Designing a minibinder against a DUF4219 domain-containing protein

The target is a DUF4219 domain-containing protein from Araneus ventricosus.

Target sequence: MEVNSSIPVLTQNNWNTWKRDMQVLLMHYGCWQFIIKTEPVDPDVGSTYKEKYDFQLRKDRTPTLIYTNISSELKSLISDTTDGAVAWKILKNHFEAMTREHG

Starting binder sequence: MDIERILKEFIKEVKRYIKRIKKKLEKTTDELDRAELKVIIRILEEIVKKYEKFKEEFIRFFLPGGEDHDEIPKPIEDLMDFVEYAMEKFLQ

Backbone model:
Amino acid sequence: MEVNSSIPVLTQNNWNTWKRDMQVLLMHYGCWQFIIKTEPVDPDVGSTYKEKYDFQLRKDRTPTLIYTNISSELKSLISDTTDGAVAWKILKNHFEAMTREHG
Amino acid sequence: MDIERILKEFIKEVKRYIKRIKKKLEKTTDELDRAELKVIIRILEEIVKKYEKFKEEFIRFFLPGGEDHDEIPKPIEDLMDFVEYAMEKFLQ
């Protein structure tokens, strides 16, 4: 399956499919490093303003891509976060804790 | 070449671009487009704040040899290149 610029919206019933599709989308935008958080390289002294802009854009796009691709019912779970890894962890814990608790 | 005068004029231009980009943000509804505009505004505002807060240190840092240069110093070129990029991308 080729990378798609849009994916099905996350609902109560499609976490496993949505999780895979969102990972691919985030990789396409160069944003997946902000989920796995093994210390994404922040541009340092000597980087151009364009390089600093590109990094900051990907950092901010990560939570935005997640937020805009979940149903309105689920948006309240992550509405208070501006960090993509935190948003991802909240959703993962929500759906995977539900599976463990209920079956 | 008078780098101090060039920088003053450049910063005035950056301030005008920030105002125009903020107006564009008010009219933009797509969240990915809004995120991009917010990042560009943040970086441009940091450029302006650095200049105004540390004006003499900023100029001294970029003008070690004095006032008569045949070429624009690389850090200043980087600033000007980025602003040109932002103008072409967001203010056409």
């Amino acid at each position: 399956m080729e990378v798609n610029s849009s994916i099905p919206v996350l609902t109560q019933n499609n976490w496993n499919t949505w999780k895979r599709d969102m990972q691919v989308l985030l990789m396409h935008y160069g944003c997946w490093q902000f989920i796995i958080k093994t210390e994404p390289v922040d541009p340092d002294v000597g980087s151009t303003y364009k390089e600093k802009y590109d990094f900051q854009l990907r950092k901010d796009r990560t939570p935005t891509l997640i937020y805009t691709n979940i149903s309105s019912e689920l948006k309240s779970l992550i509405s208070d976060t501006t960090d993509g890894a935190v948003a991802w962890k909240i959703l993962k814990n929500h759906f995977e804790a539900m599976t463990r608790e209920h079956g | 070449m008078d780098i101090e005068r060039i920088l003053k004029e450049f910063i005035k231009e950056v301030k005008r671009y920030i105002k125009r980009i903020k107006k564009k943000l008010e009219k933009t509804t797509d969240e990915l487009d809004r995120a991009e505009l917010k990042v560009i505004i943040r970086i441009l505002e940091e450029i302006v704040k650095k200049y105004e807060k540390f004006k003499e240190e900023f100029i001294r840092f970029f003008l070690p040899g004095g006032e008569d240069h045949d070429e624009i110093p690389k850090p200043i070129e980087d600033l000007m290149d980025f602003v040109e990029y932002a103008m072409e991308k967001f203010l056409q």

All structures and binding outcomes here come from computational prediction rather than measurement.

Is V39L harmful or helpful? Neither, the prediction suggests. Val39, on the binder's second helix, rests against the target's Tyr53, Gln56 and Asp60. Leucine keeps the first two and trades Asp60 for Leu57, while contacts elsewhere are both gained and lost. The site seems to accept either aliphatic side chain, and valine stays.

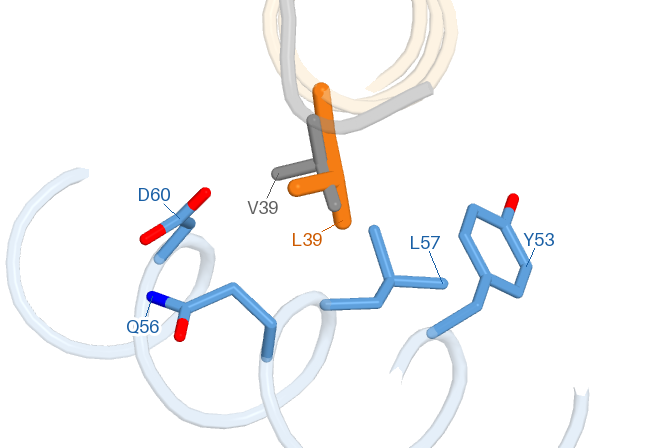
V39L beside target Tyr53, Gln56, Leu57 and Asp60, with the old side chain gray, the new one orange and target residues blue. Only one of the repeated predictions is pictured each time, with dashes for its possible hydrogen bonds; the text goes by what most predictions agree on, which may be fewer bonds.

Does I40V improve or worsen binding? It improves predicted binding, making this variant the best design so far. Both side chains at this second-helix position meet target Tyr53, and binder Glu36 loses its salt bridge to target Arg61. The smaller valine may fit more comfortably, but the contacts do not explain the gain.

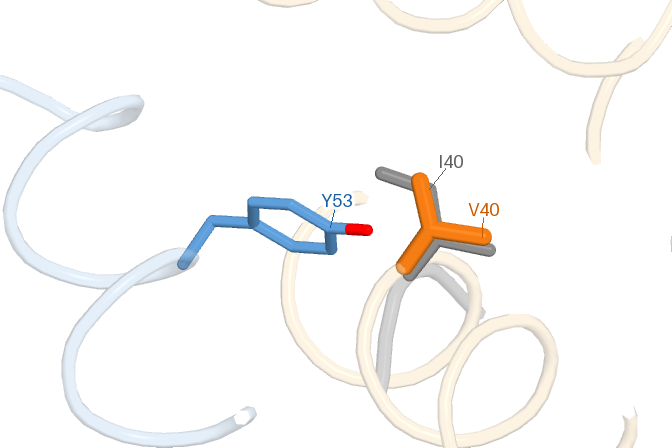
I40V beside target Tyr53.

How would R42Q/Y85W change the binder's engagement with the target? It strengthens modelled engagement, and both substitutions are carried forward. On the second helix, Arg42 has no stable partner at this stage, and glutamine only grazes target Gln56. On the third, tryptophan lies against target Lys50 and Tyr53, as tyrosine did. Its broader ring may cover them better, but contacts also shift at binder Leu32 and Glu36, and neither substitution can be credited alone.

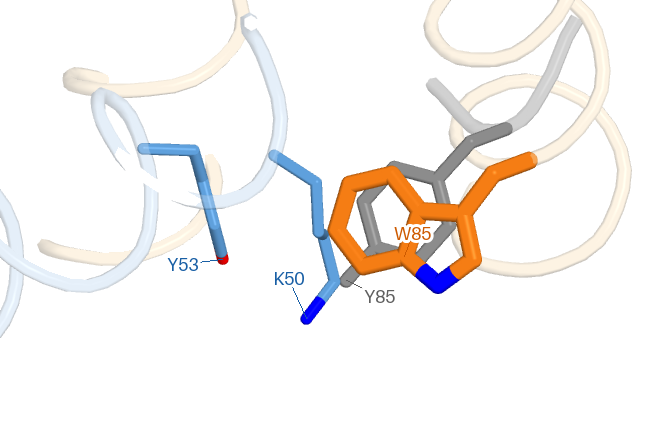
Y85W beside target Lys50 and Tyr53.

Does V39Y help or harm? It is predicted to do great harm. In the best design so far, binder Val39 nestles among target Tyr53, Gln56 and Leu57. With tyrosine, the binder cannot be placed reliably on the target. The ring may be a poor fit, though there are no dependable new contacts to confirm that.

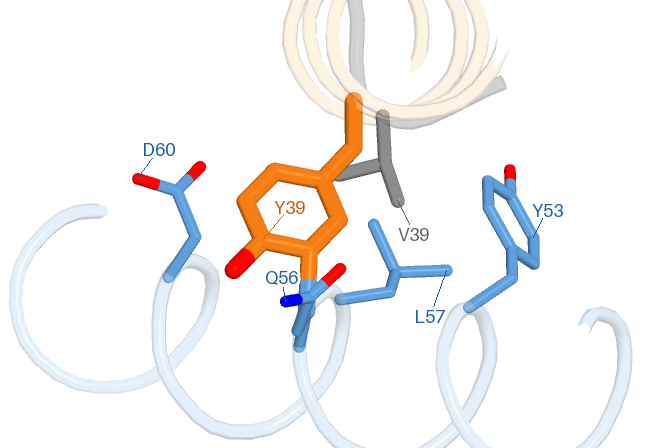
V39Y with target Tyr53, Gln56, Leu57 and Asp60.

Is binding better or worse with V39R? Far worse, in the prediction. Arginine retains valine's contacts with target Tyr53 and Gln56 and forms a salt bridge with Asp60, but gives up Leu57. Binder Ile43 also loses target Lys52. The charge pair apparently cannot make up for compact hydrophobic packing, so Val39 remains.

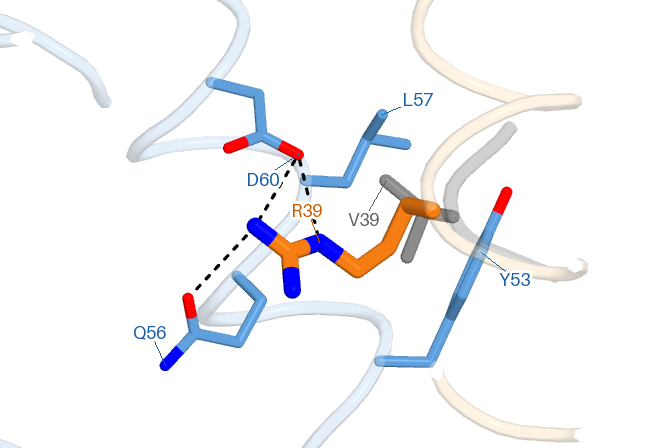
V39R with target Tyr53, Gln56, Leu57 and Asp60.

What would A35V do to engagement? It strengthens predicted engagement and joins the best design so far. Ala35, on the second helix, only brushes target Leu57 and Arg61, whereas valine settles against Asp60 and Thr64. Its extra methyl groups probably fill space that alanine leaves open, outweighing binder Leu32's loss of packing and a backbone hydrogen bond with target Arg61.

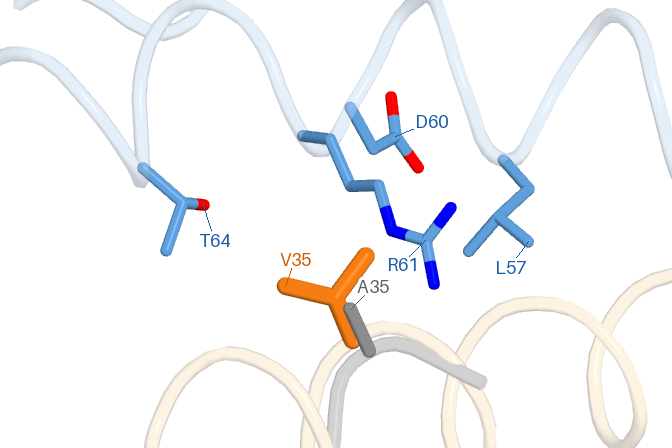
A35V with target Leu57, Asp60, Arg61 and Thr64.

Is L32F/L79F harmful or helpful? Harmful, by the computation, so both leucines stay. On the second helix, Phe32 keeps leucine's contact with target Leu65 and adds Tyr29 and Arg61. On the third, Phe79 meets target Tyr49 just as leucine does. Touching more residues need not mean a better fit, and the contacts do not reveal which substitution is responsible.

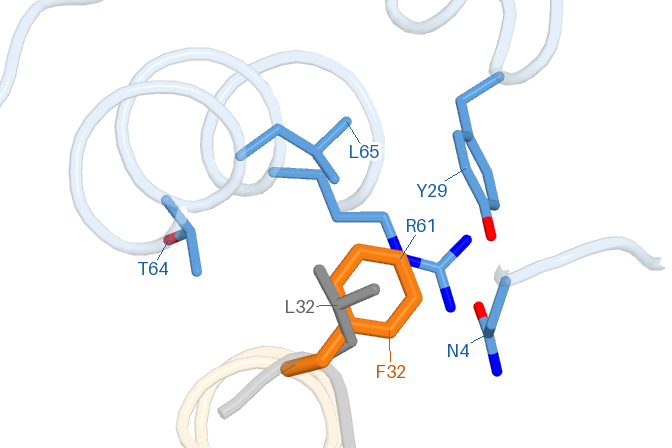
L32F with target Asn4, Tyr29, Arg61, Thr64 and Leu65.

Does Q42H/W85E improve or worsen binding? It worsens predicted binding and is set aside. His42 loses glutamine's faint contact with target Gln56. Glu85 merely skims target Lys50, where tryptophan covers both Lys50 and Tyr53, and it forms no salt bridge despite the opposite charges. Losing the ring is a plausible cause, although the pairing prevents a firm assignment.

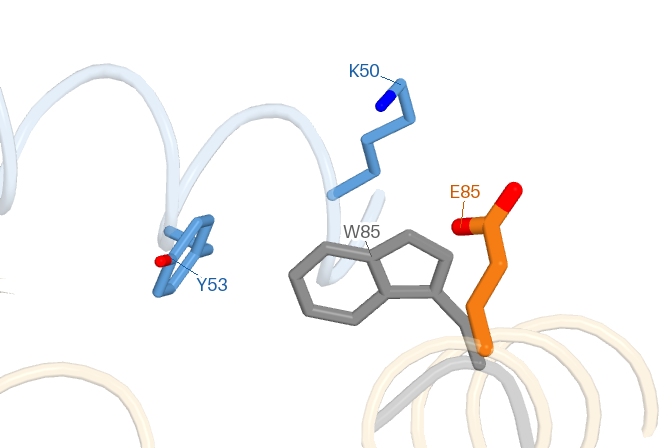
W85E with target Lys50 and Tyr53.

How would F90I change engagement? It weakens modelled engagement, so Phe90 is retained. Near the end of the binder's third helix, this phenylalanine lightly touches target Tyr53, while isoleucine has no lasting target contact. So faint a contact hardly explains the result; the ring might also support the binder's own packing.

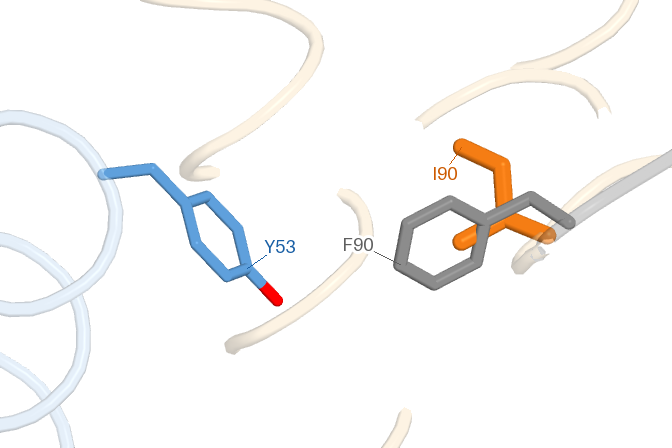
F90I with target Tyr53.

Does V35I help or harm? It harms predicted binding, and valine stays. Isoleucine preserves the contacts with target Asp60 and Thr64 and adds Arg61, so no lost contact accounts for the decline. Since valine outperforms both alanine and isoleucine, this site appears to prefer an intermediate size.

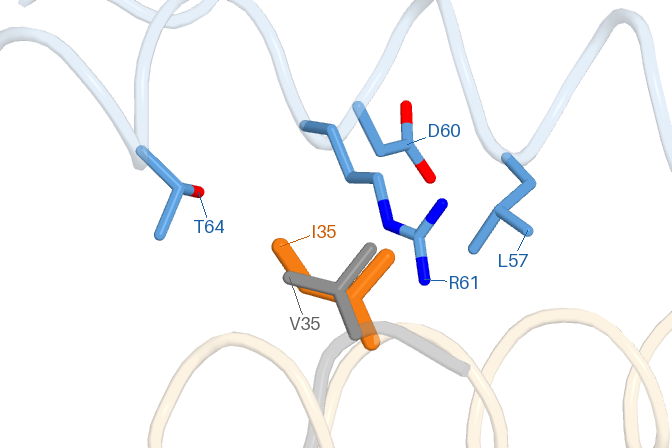
V35I with target Leu57, Asp60, Arg61 and Thr64.

Is binding better or worse with F82H? The predicted result is far worse. Phe82, on the third helix, sits against target Tyr49, Lys50 and Tyr53. Histidine keeps the tyrosines but loses Lys50. Its smaller, more polar ring is probably a poor match for a surface of aromatic rings and lysine's hydrocarbon stem, and phenylalanine is kept.

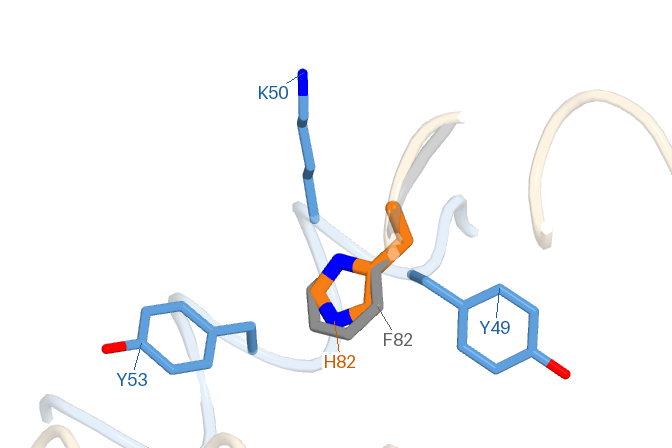
F82H with target Tyr49, Lys50 and Tyr53.

What would V39W do to engagement? It weakens computed engagement, though less severely than tyrosine or arginine. Tryptophan keeps target Tyr53, Gln56 and Asp60, adding a hydrogen bond to the last, but loses Leu57. Several contacts appear elsewhere, while binder Val40 parts from target Tyr53. Size alone cannot order the results at position 39, but modest aliphatic side chains seem to fit best, and valine stays.

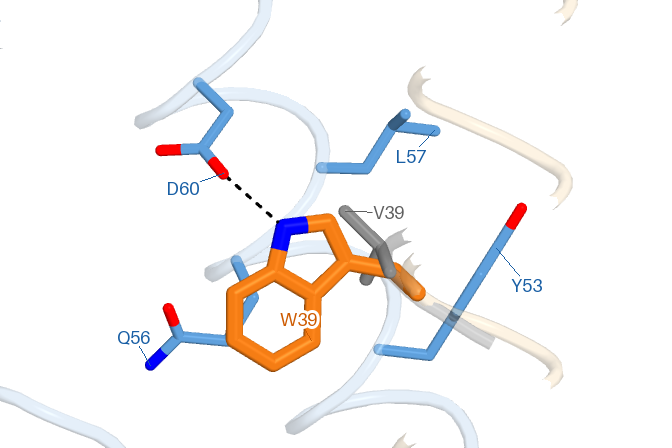
V39W with target Tyr53, Gln56, Leu57 and Asp60.

Is D78F harmful or helpful? Harmful, the prediction indicates. Asp78, on the third helix, lies against target Thr48 and hydrogen-bonds to the backbone of Tyr49. Phenylalanine's side chain cannot form that bond and finds no stable contact in exchange. Losing this polar anchor likely explains the decline, and aspartate remains.

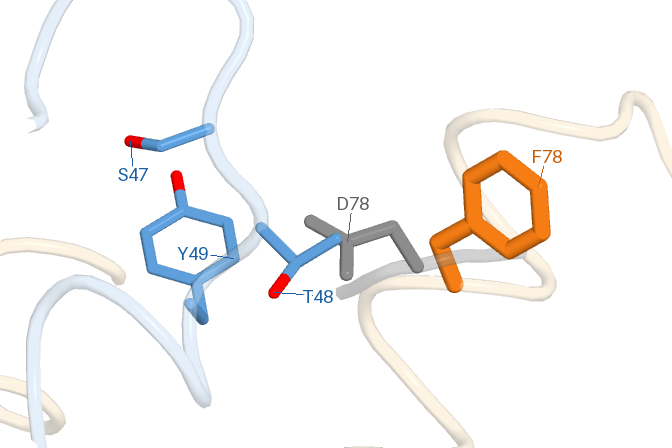
D78F with target Ser47, Thr48 and Tyr49.

Does D78Q/W85N improve or worsen binding? It greatly worsens predicted binding and is dropped. Gln78 only grazes target Thr48 and, although polar, misses the backbone bond to Tyr49. Asn85 loses tryptophan's hold on target Lys50 and Tyr53. The third helix probably suffers from losing both attachments, though their shares cannot be separated.

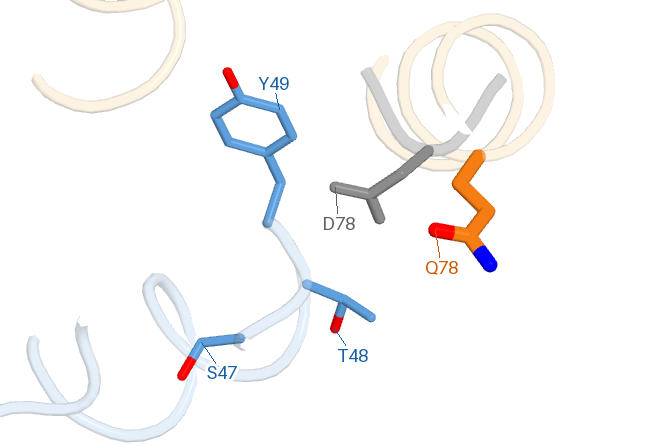
D78Q with target Ser47, Thr48 and Tyr49.

How would V40P change engagement? It weakens modelled engagement, so Val40 stays. Proline still meets target Tyr53, and binder Phe90 even gains packing against that ring. The cost may lie within the binder, since proline lacks the backbone amide hydrogen that a regular helix needs.

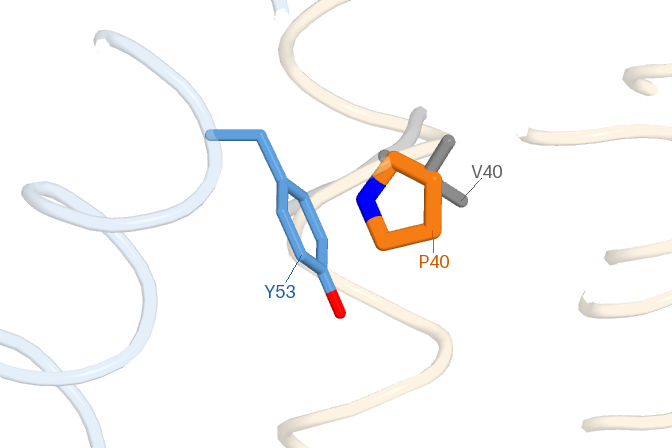
V40P with target Tyr53.

Does I59K help or harm? Neither, in the prediction. At this second-helix position, neither isoleucine nor lysine makes a lasting target contact, which probably explains why the added charge is tolerated. The best design so far keeps Ile59.

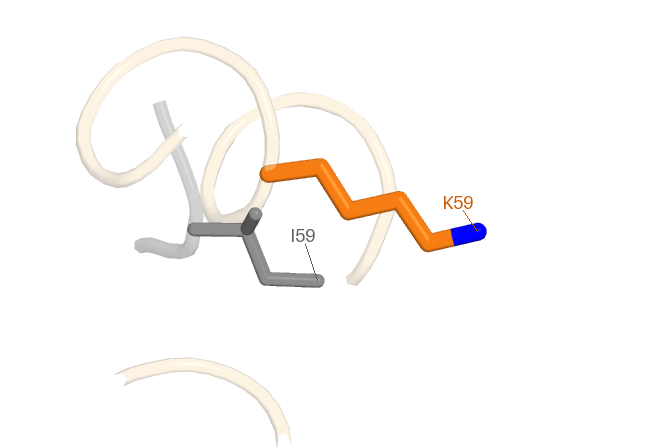
I59K, with no target residue near enough to be drawn.

The best design overall carries A35V/I40V/R42Q/Y85W. It is predicted to be far better than the starting binder, with a confidently modelled interface.

Final binder sequence: MDIERILKEFIKEVKRYIKRIKKKLEKTTDELDRVELKVVIQILEEIVKKYEKFKEEFIRFFLPGGEDHDEIPKPIEDLMDFVEWAMEKFLQ

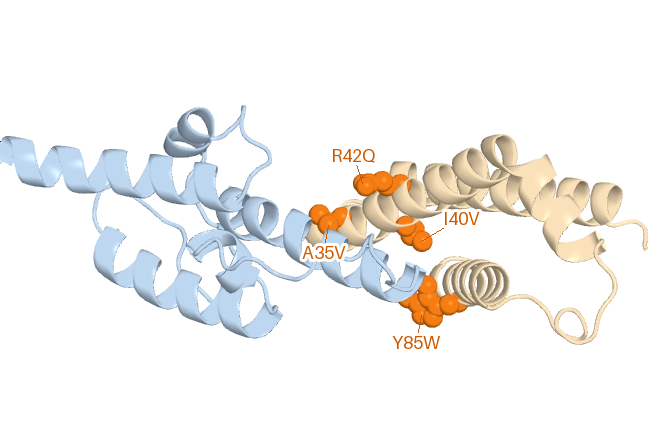
The final complex, with the target pale blue, the binder pale orange and side chains that differ from the start as orange spheres.

The predictions favor a binder that surrounds the target's Tyr49 and Tyr53 with hydrophobic side chains from two helices. Binder Ile43, Ile47, Leu79 and Phe82 meet the first tyrosine, while Val39, Val40, Ile43, Phe82 and Trp85 meet the second. On the binder's second helix, valine is favored at 35 and 40, and valine or leucine at 39. On the third, the preference is for phenylalanine at 82 and 90 and probably a large aromatic at 85, though that position changes only in paired substitutions. Aspartate at 78 supplies a hydrogen bond to the target's backbone, and binder Glu36 pairs with target Arg61 in the final model.

The predictions argue against aromatics or arginine at binder position 39, isoleucine at 35, proline at 40, histidine at 82, and phenylalanines at 32 and 79 together. They favor close hydrophobic fit and an intact Asp78 anchor over extra contacts gained through bulk or charge.